Mutating an antibody Fv against the molybdopterin synthase sulfur carrier subunit

The target is the molybdopterin synthase sulfur carrier subunit from Alphaproteobacteria: MKLLYFAWIRDDIGLDGEEISLPDGVKTVGELITLLKSRGDSYERGLRASEELKVAVNLEYANLDTPISDSDEVAFFPPVTGGKND

The starting Fv, with its heavy chain (HC) and light chain (LC) each numbered sequentially, is: VH: QVQLQQSGPRLVRPSQTLSLTCAISGDSITASRTTYSWIRQSPSRGLEWLGRTYLLSSWKNDYAVSVKSRITVNPDTSRNQFTLQLNSVTPEDTALYYCARRQRDYGDYEIKQTFYWGQGTLVTVSS VL: QSALTQPASVSGSPGQSITISCTGTSSGGVNMNYVNWYQQHPDKAPKVLLYEVSKRPSGVSSRFSGSKSGNTASLTISGLQAEDQADYHCSSIINSTHRVFGGGTKLTVL

Modelled complex:
Amino acid sequence: MKLLYFAWIRDDIGLDGEEISLPDGVKTVGELITLLKSRGDSYERGLRASEELKVAVNLEYANLDTPISDSDEVAFFPPVTGGKND
Amino acid sequence: QVQLQQSGPRLVRPSQTLSLTCAISGDSITASRTTYSWIRQSPSRGLEWLGRTYLLSSWKNDYAVSVKSRITVNPDTSRNQFTLQLNSVTPEDTALYYCARRQRDYGDYEIKQTFYWGQGTLVTVSS
Amino acid sequence: QSALTQPASVSGSPGQSITISCTGTSSGGVNMNYVNWYQQHPDKAPKVLLYEVSKRPSGVSSRFSGSKSGNTASLTISGLQAEDQADYHCSSIINSTHRVFGGGTKLTVL
Repeated sequence: MKLLYFAWIRDDIGLDGEEISLPDGVKTVGELITLLKSRGDSYERGLRASEELKVAVNLEYANLDTPISDSDEVAFFPPVTGGKND
Repeated sequence: QVQLQQSGPRLVRPSQTLSLTCAISGDSITASRTTYSWIRQSPSRGLEWLGRTYLLSSWKNDYAVSVKSRITVNPDTSRNQFTLQLNSVTPEDTALYYCARRQRDYGDYEIKQTFYWGQGTLVTVSS
Repeated sequence: QSALTQPASVSGSPGQSITISCTGTSSGGVNMNYVNWYQQHPDKAPKVLLYEVSKRPSGVSSRFSGSKSGNTASLTISGLQAEDQADYHCSSIINSTHRVFGGGTKLTVL
């Protein structure tokens, strides 16, 4: 699975992207976010407000309940609107 | 500039396969972060998304549940085009068919999108 | 039973503002944060007016604006002109990878 991180998500995590092997028990975008946040404080901080994040799966915007597979590309953007730190 | 040119038969008999082609000029079909779709329009159902193809590590497809058992969307990189095949057509498949290209550019806070549509092909399914 | 509901028709006079609604369900997997709006003149392909609720592609007039409140997205056309007479469609994402369209709205300029 290919992961891409944008804006303050990238800055907090310290990576613009990475490749991972998706564990068998992780089947949705929401479960993926939970897995990533368990990796440490930088991921917890970068993926805070996870219900408000914009996520794309295979070039299309997705929801927290969107199914995923190990062959997917998933991109994370900060919550919408306007200014930084809002 | 990018243009989409459609071609294919305008009359198809019931039970046959509907085949349409969308040729792309002004850019490669393998352009990064680009999605190629078929959409149809009828008076009774309006606009209906049928499916897409797109290139990650390999070509992938997503199909609408309503047509998933009958549809194939194929890229042809050597001809810079993509095709629609819809098997076992009925008169309910009579519609104006559009191909579309959506290019995406990842910004820091958004996906910026550029949209291209073919001219449309009216396909009538009747005996 | 479209996942997105639009009024069948709206009308307005030149110079007025009009609003076209597009209502979905959050429980149906439709994400109203990603509504697109399309203008379609007779015998023409749809043209994207707005994407992601309120974003205008290059070349689209600022007379077209979009907003969302709850499960309803709205297209507003200000300073209505004769050439705005067309069909208007909304779409959004359902079940992650599928796009669904509303039934369309016919705008008549009086």

All structures and binding effects described here are computed predictions, not laboratory measurements.

1. Problem: What do HC G107I and LC I93K together do to the starting design? Solution: They are predicted to weaken binding. Originally, HC G107 grazes target F6 and F77, while LC I93 rests against target E60 and Y61. The variant cannot be placed reliably, so crowding at the former glycine and a poorly accommodated lysine are only possible explanations.

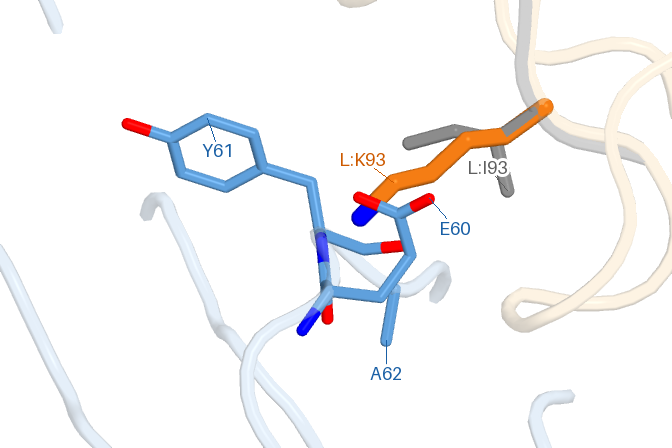
LC I93K laid onto the earlier pose near target E60, Y61 and A62, with the old side chain gray, the new one orange and target residues blue. Only one of the repeated predictions is pictured each time, with dashes for its possible hydrogen bonds; a bond that most other predictions lack is treated as absent in the text.

2. Problem: How does the starting design respond to HC I111P with LC G29K? Solution: Computed binding stays about level. Proline keeps the isoleucine's contact with target F77 but not Y61, and HC Y109 leaves target P78. The lysine finds no lasting partner where glycine brushed target N63. These losses appear tolerable.

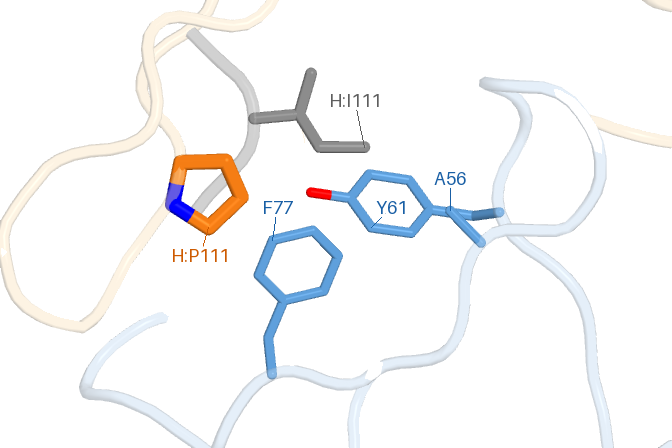
HC I111P beside target A56, Y61 and F77.

3. Problem: What follows from HC I111F alone? Solution: Predicted binding hardly changes. The ring keeps target Y61 and F77 and also reaches A56 and L59, while its backbone hydrogen-bonds to Y61. Elsewhere, HC Y106 gains a hydrogen bond to target E73, and LC N31 loses its packing against target N63. Broader contact does not necessarily make a better design.

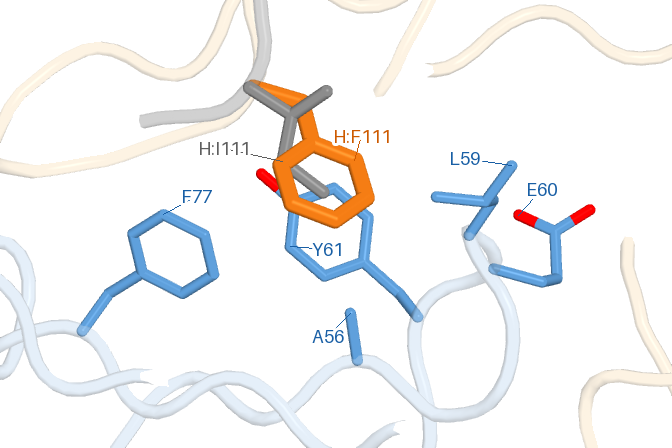
HC I111F among target A56, L59, Y61 and F77.

4. Problem: What is the effect of exchanging an acid for an aromatic ring in HC E110F? Solution: The variant is predicted to bind about as tightly as the start. Neither side chain holds a stable contact with the target, which probably explains why so large a chemical change matters so little.

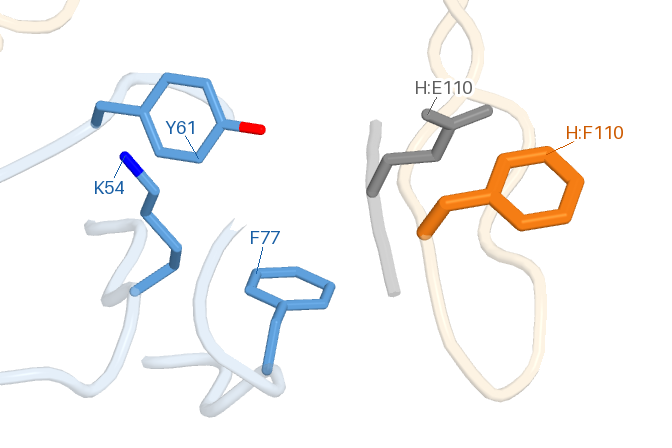
HC E110F with target K54, Y61 and F77.

5. Problem: How does HC Y109Q fare alongside LC N31W? Solution: Computed binding is roughly unchanged. Glutamine gives up the tyrosine's packing against target A7, W8 and P78 and merely skims V80, and HC I111 loses target Y61. Tryptophan lies against target A62 and N63 without the asparagine's hydrogen bond to N63. Its added surface may offset the losses, but this trial cannot separate the effects.

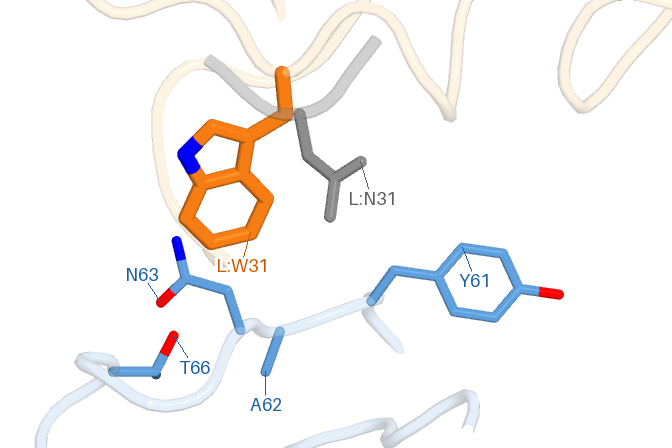
LC N31W near target Y61, A62, N63 and T66.

6. Problem: What happens with LC I93Y on its own? Solution: Predicted binding holds steady. Tyrosine sits against target E60 and Y61 just as isoleucine does, suggesting that this site accepts either an aliphatic or an aromatic uncharged side chain.

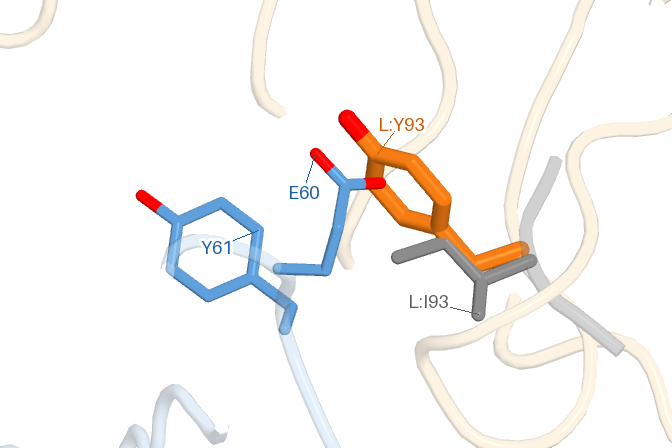
LC I93Y beside target E60 and Y61.

7. Problem: What comes of combining HC D108W and LC E52L? Solution: Computed binding goes down. Tryptophan contacts target A7 and D11 but cannot replace the aspartate's salt bridge to target R10. Leucine still touches target Y61 but forfeits the glutamate's hydrogen bond to it and the salt bridge to target K54. HC Y109 also leaves target A7 and P78. The lost charge pairs are a likely cause, even though LC K55 no longer sits close to the similarly charged target K54.

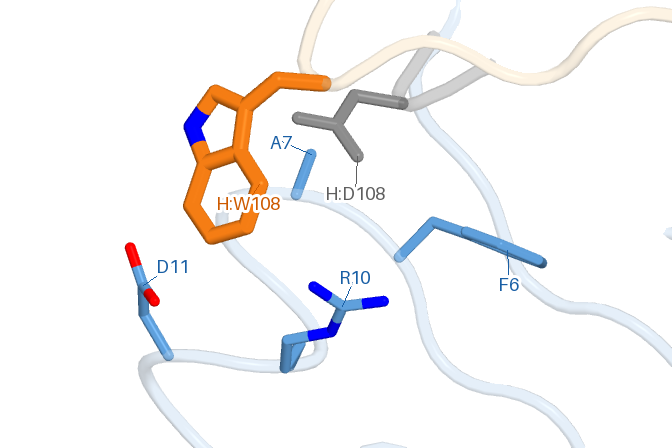
HC D108W with target F6, A7, R10 and D11.

8. Problem: How does LC G29E compare with the starting design? Solution: The two are predicted to bind similarly. Like glycine, glutamate only grazes target N63, so its charge has no evident partner. A new hydrogen bond between the backbones of HC D108 and target A7 brings no clear benefit.

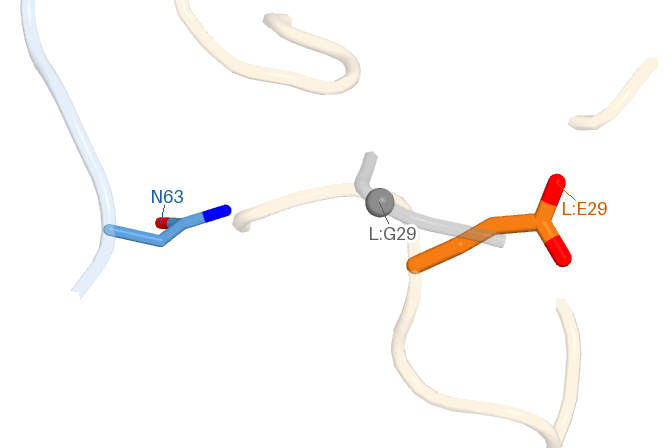
LC G29E near target N63.

9. Problem: What results from HC D108N plus LC S96V? Solution: There is little change in computed binding. Asparagine loses the salt bridge to target R10 and most of the contact with A7, while valine settles against target V57 in place of the serine's partner, T66. Unless valine compensates, the R10 bridge seems dispensable. That points toward LC E52L or the tryptophan's bulk as the trouble in trial 7.

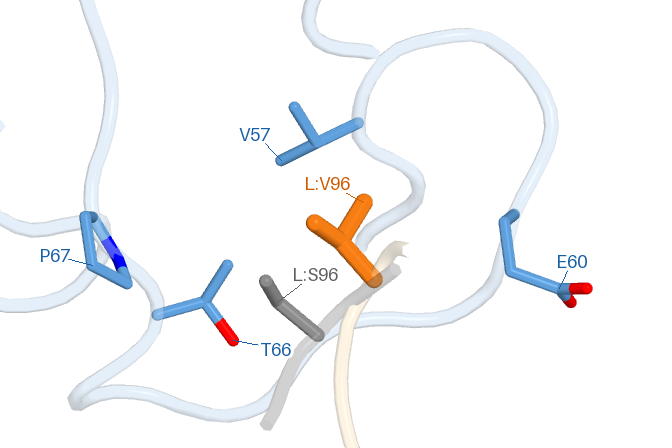
LC S96V among target V57, E60, T66 and P67.

10. Problem: How does the design fare with HC Y106V and LC I93K? Solution: It is predicted to bind much more weakly. In the starting design, HC Y106 lies against target F6 and F77, and LC I93 against target E60 and Y61. No dependable structure emerges for the variant. Valine may be too short to cover the aromatic patch, and lysine may again be a poor substitute for isoleucine.

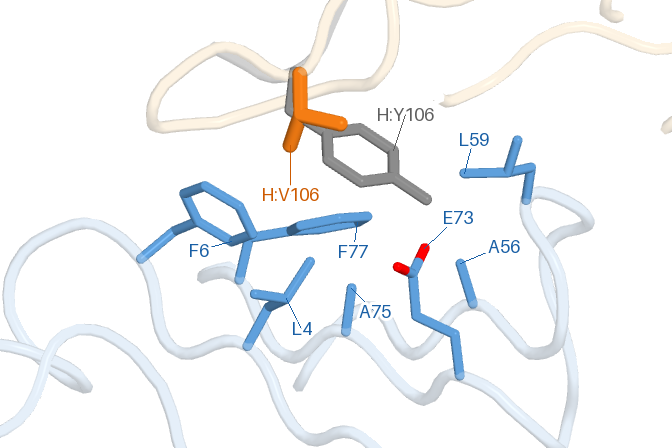
HC Y106V with target L4, F6, A75 and F77.

11. Problem: What about HC Y106R with LC I93D? Solution: Computed binding goes down sharply. The variant's placement is too uncertain to supply new contacts. Judging from the old ones, arginine would bring a charge to the nonpolar target F6 and F77, and aspartate could repel target E60. Either mutation, or both, could be responsible.

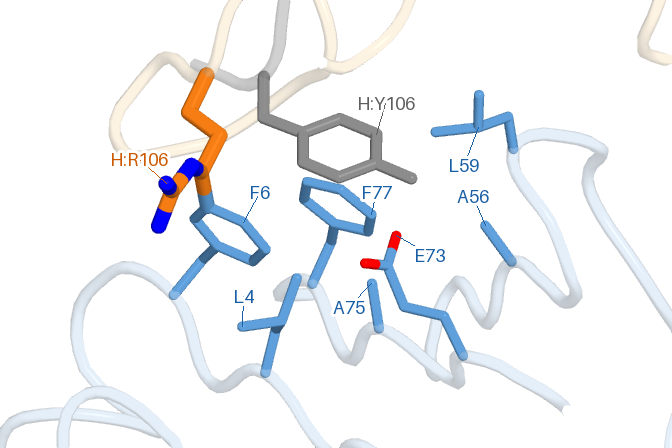
HC Y106R with target L4, F6, E73 and F77.

12. Problem: What do HC I111Y and LC N31T do together? Solution: They leave predicted binding about where it was, so the start remains the best design so far. Tyrosine keeps target F77 and trades Y61 for P78 and V80, while threonine loses the hydrogen bond to target N63 and only brushes it. HC Y109 leaves target A7 and P78, but HC R33 reaches target F6, LC N95 meets target P67, and LC S96 hydrogen-bonds to the target V57 backbone. Gains and losses seem to cancel.

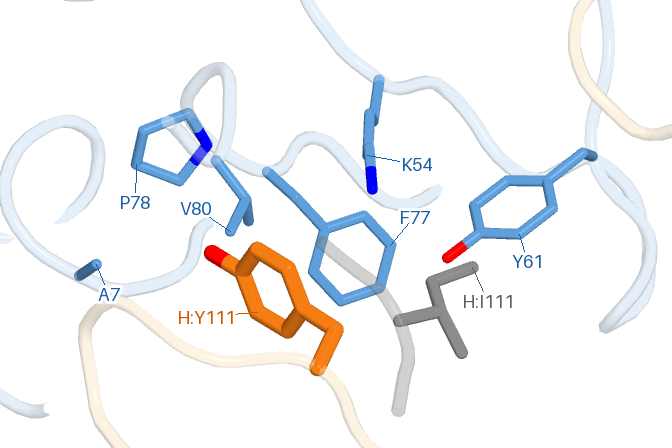
HC I111Y near target Y61, F77, P78 and V80, with the old binder laid onto the new pose.

13. Problem: What is the effect of HC K60R with LC N95S? Solution: The pair is predicted to strengthen binding, and both mutations are carried forward. Where lysine only skimmed target S71, arginine hydrogen-bonds to its backbone and forms a salt bridge with target D72, plausibly because its broad charged tip can serve both. Serine replaces an asparagine with no lasting contact and hydrogen-bonds to target D65 and, through its backbone, T66. LC T97 also meets target E60. Both sites gain polar contacts, so neither earns sole credit.

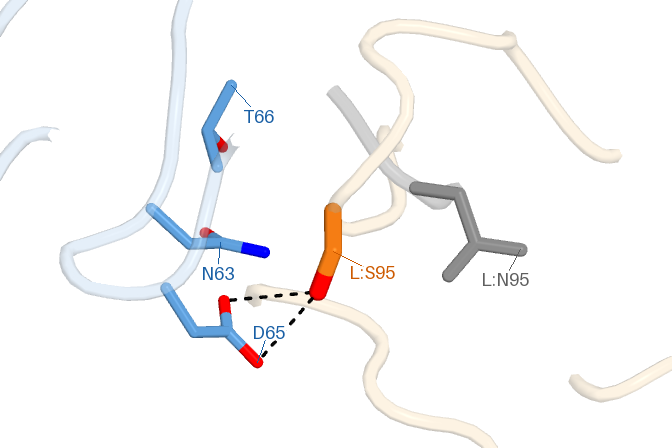
LC N95S beside target N63, D65 and T66.

14. Problem: How does this new best design so far respond to HC Y54H and HC Q113E? Solution: Computed binding falls steeply. Tyrosine hydrogen-bonds to target N58 and packs against N58 and L59; the smaller histidine bonds to the N58 backbone and packs only against L59. HC 113 grazes target Y61 either way. LC N31, LC I93 and LC S95 lose contacts with target N63, E60 and T66, respectively, although HC R52 gains a salt bridge to target E60 and HC D108 packs against target A7. Reduced packing or the added negative charge may be responsible, and neither mutation is kept.

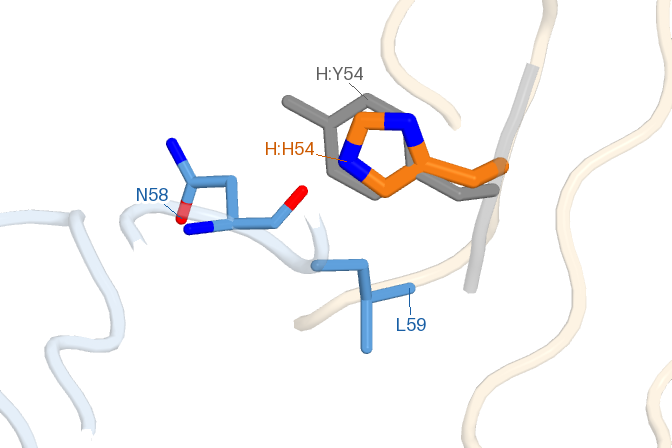
HC Y54H beside target N58 and L59.

15. Problem: What does the charge reversal HC R104D do? Solution: The variant is predicted to bind more tightly and becomes the best design so far. The arginine, which bridged to target E60 at the start, by now only rests against target Y61, and aspartate scarcely reaches target L59. HC Y106 gains packing with target A75 and HC D108 with target A7, while HC L56 loses target L59 and LC Y34 loses target K54. The aspartate's own contacts do not explain the gain. Removing arginine may let the loop settle better.

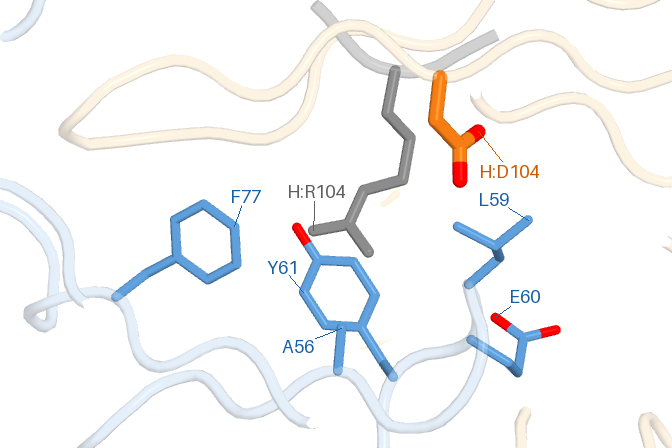
HC R104D among target A56, L59, E60, Y61 and F77.

16. Problem: What happens when HC D104M is made along with LC N31D? Solution: Computed binding goes up, and both mutations are retained. Methionine packs against target L59 and Y61, where aspartate made almost no contact. LC D31 loses the asparagine's hydrogen bond and only brushes target A62 and N63. A flexible nonpolar side chain on a nonpolar surface is the likelier source of the gain, though it is not tested alone.

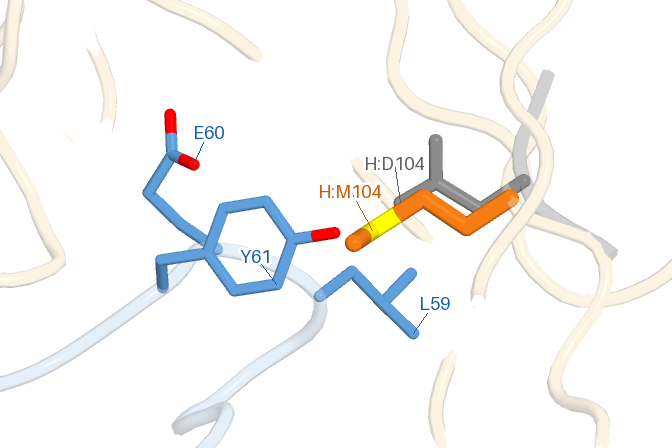
HC D104M beside target L59, E60 and Y61.

17. Problem: How do HC R33F and HC R60Y affect the best design so far? Solution: They are predicted to weaken binding greatly and are not kept. Phenylalanine retains target L59 and adds L4. Tyrosine still touches target S71 but loses the hydrogen bond to its backbone and the salt bridge to target D72. HC Y54 also slips off target L59, and HC D108 off target A7. Losing the polar contacts of HC R60 is a plausible cause, consistent with trial 13, but HC R33F may contribute.

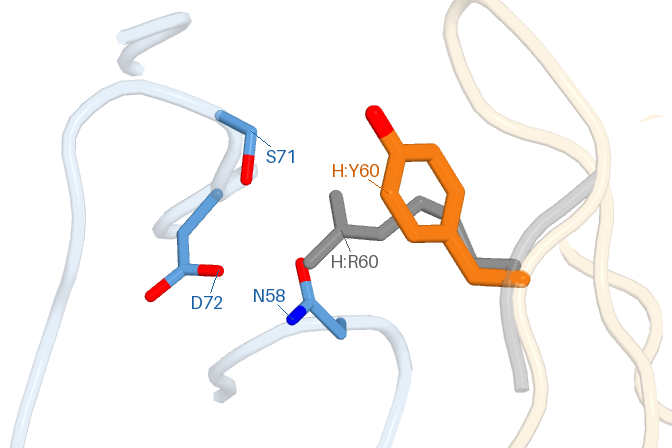
HC R60Y near target N58, S71 and D72.

The best design overall comes from trial 16 and is predicted to bind far more tightly than the start. It carries HC K60R, HC R104M, LC N31D and LC N95S: VH: QVQLQQSGPRLVRPSQTLSLTCAISGDSITASRTTYSWIRQSPSRGLEWLGRTYLLSSWRNDYAVSVKSRITVNPDTSRNQFTLQLNSVTPEDTALYYCARRQMDYGDYEIKQTFYWGQGTLVTVSS VL: QSALTQPASVSGSPGQSITISCTGTSSGGVDMNYVNWYQQHPDKAPKVLLYEVSKRPSGVSSRFSGSKSGNTASLTISGLQAEDQADYHCSSIISSTHRVFGGGTKLTVL

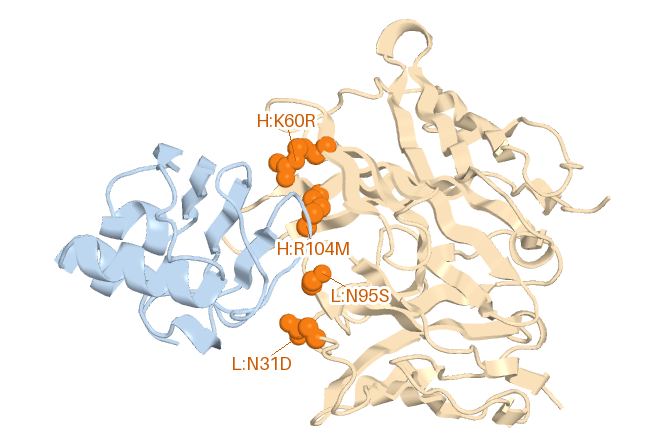
The final complex, with the target pale blue, the binder pale orange and side chains that differ from the start as orange spheres.

The predictions favor a binder that covers this target's nonpolar surface with uncharged side chains. HC Y106 spans target L4, F6, A75 and F77, HC M104 covers target L59 and Y61, and HC I111 meets target Y61 and F77. Tyrosine is favored at HC 54, against target N58 and L59, and either isoleucine or tyrosine suits LC 93.

Around that core, the predictions favor matched charges and hydrogen bonds: arginine at HC 60 for target S71 and D72, and glutamate at LC 52 for target K54 and Y61. HC R102 and LC R99 both pair with target E60, though neither is tested by mutation. The bridge from HC D108 to target R10 appears less essential.

The changes to avoid, each seen only alongside another mutation, are a charge at LC 93, a small or charged residue at HC 106, histidine at HC 54, and loss of the charge at HC 60 or LC 52. HC 110, HC 111, LC 29 and LC 31 tolerate the substitutions tried, but extra bulk there brings no clear gain in predicted binding.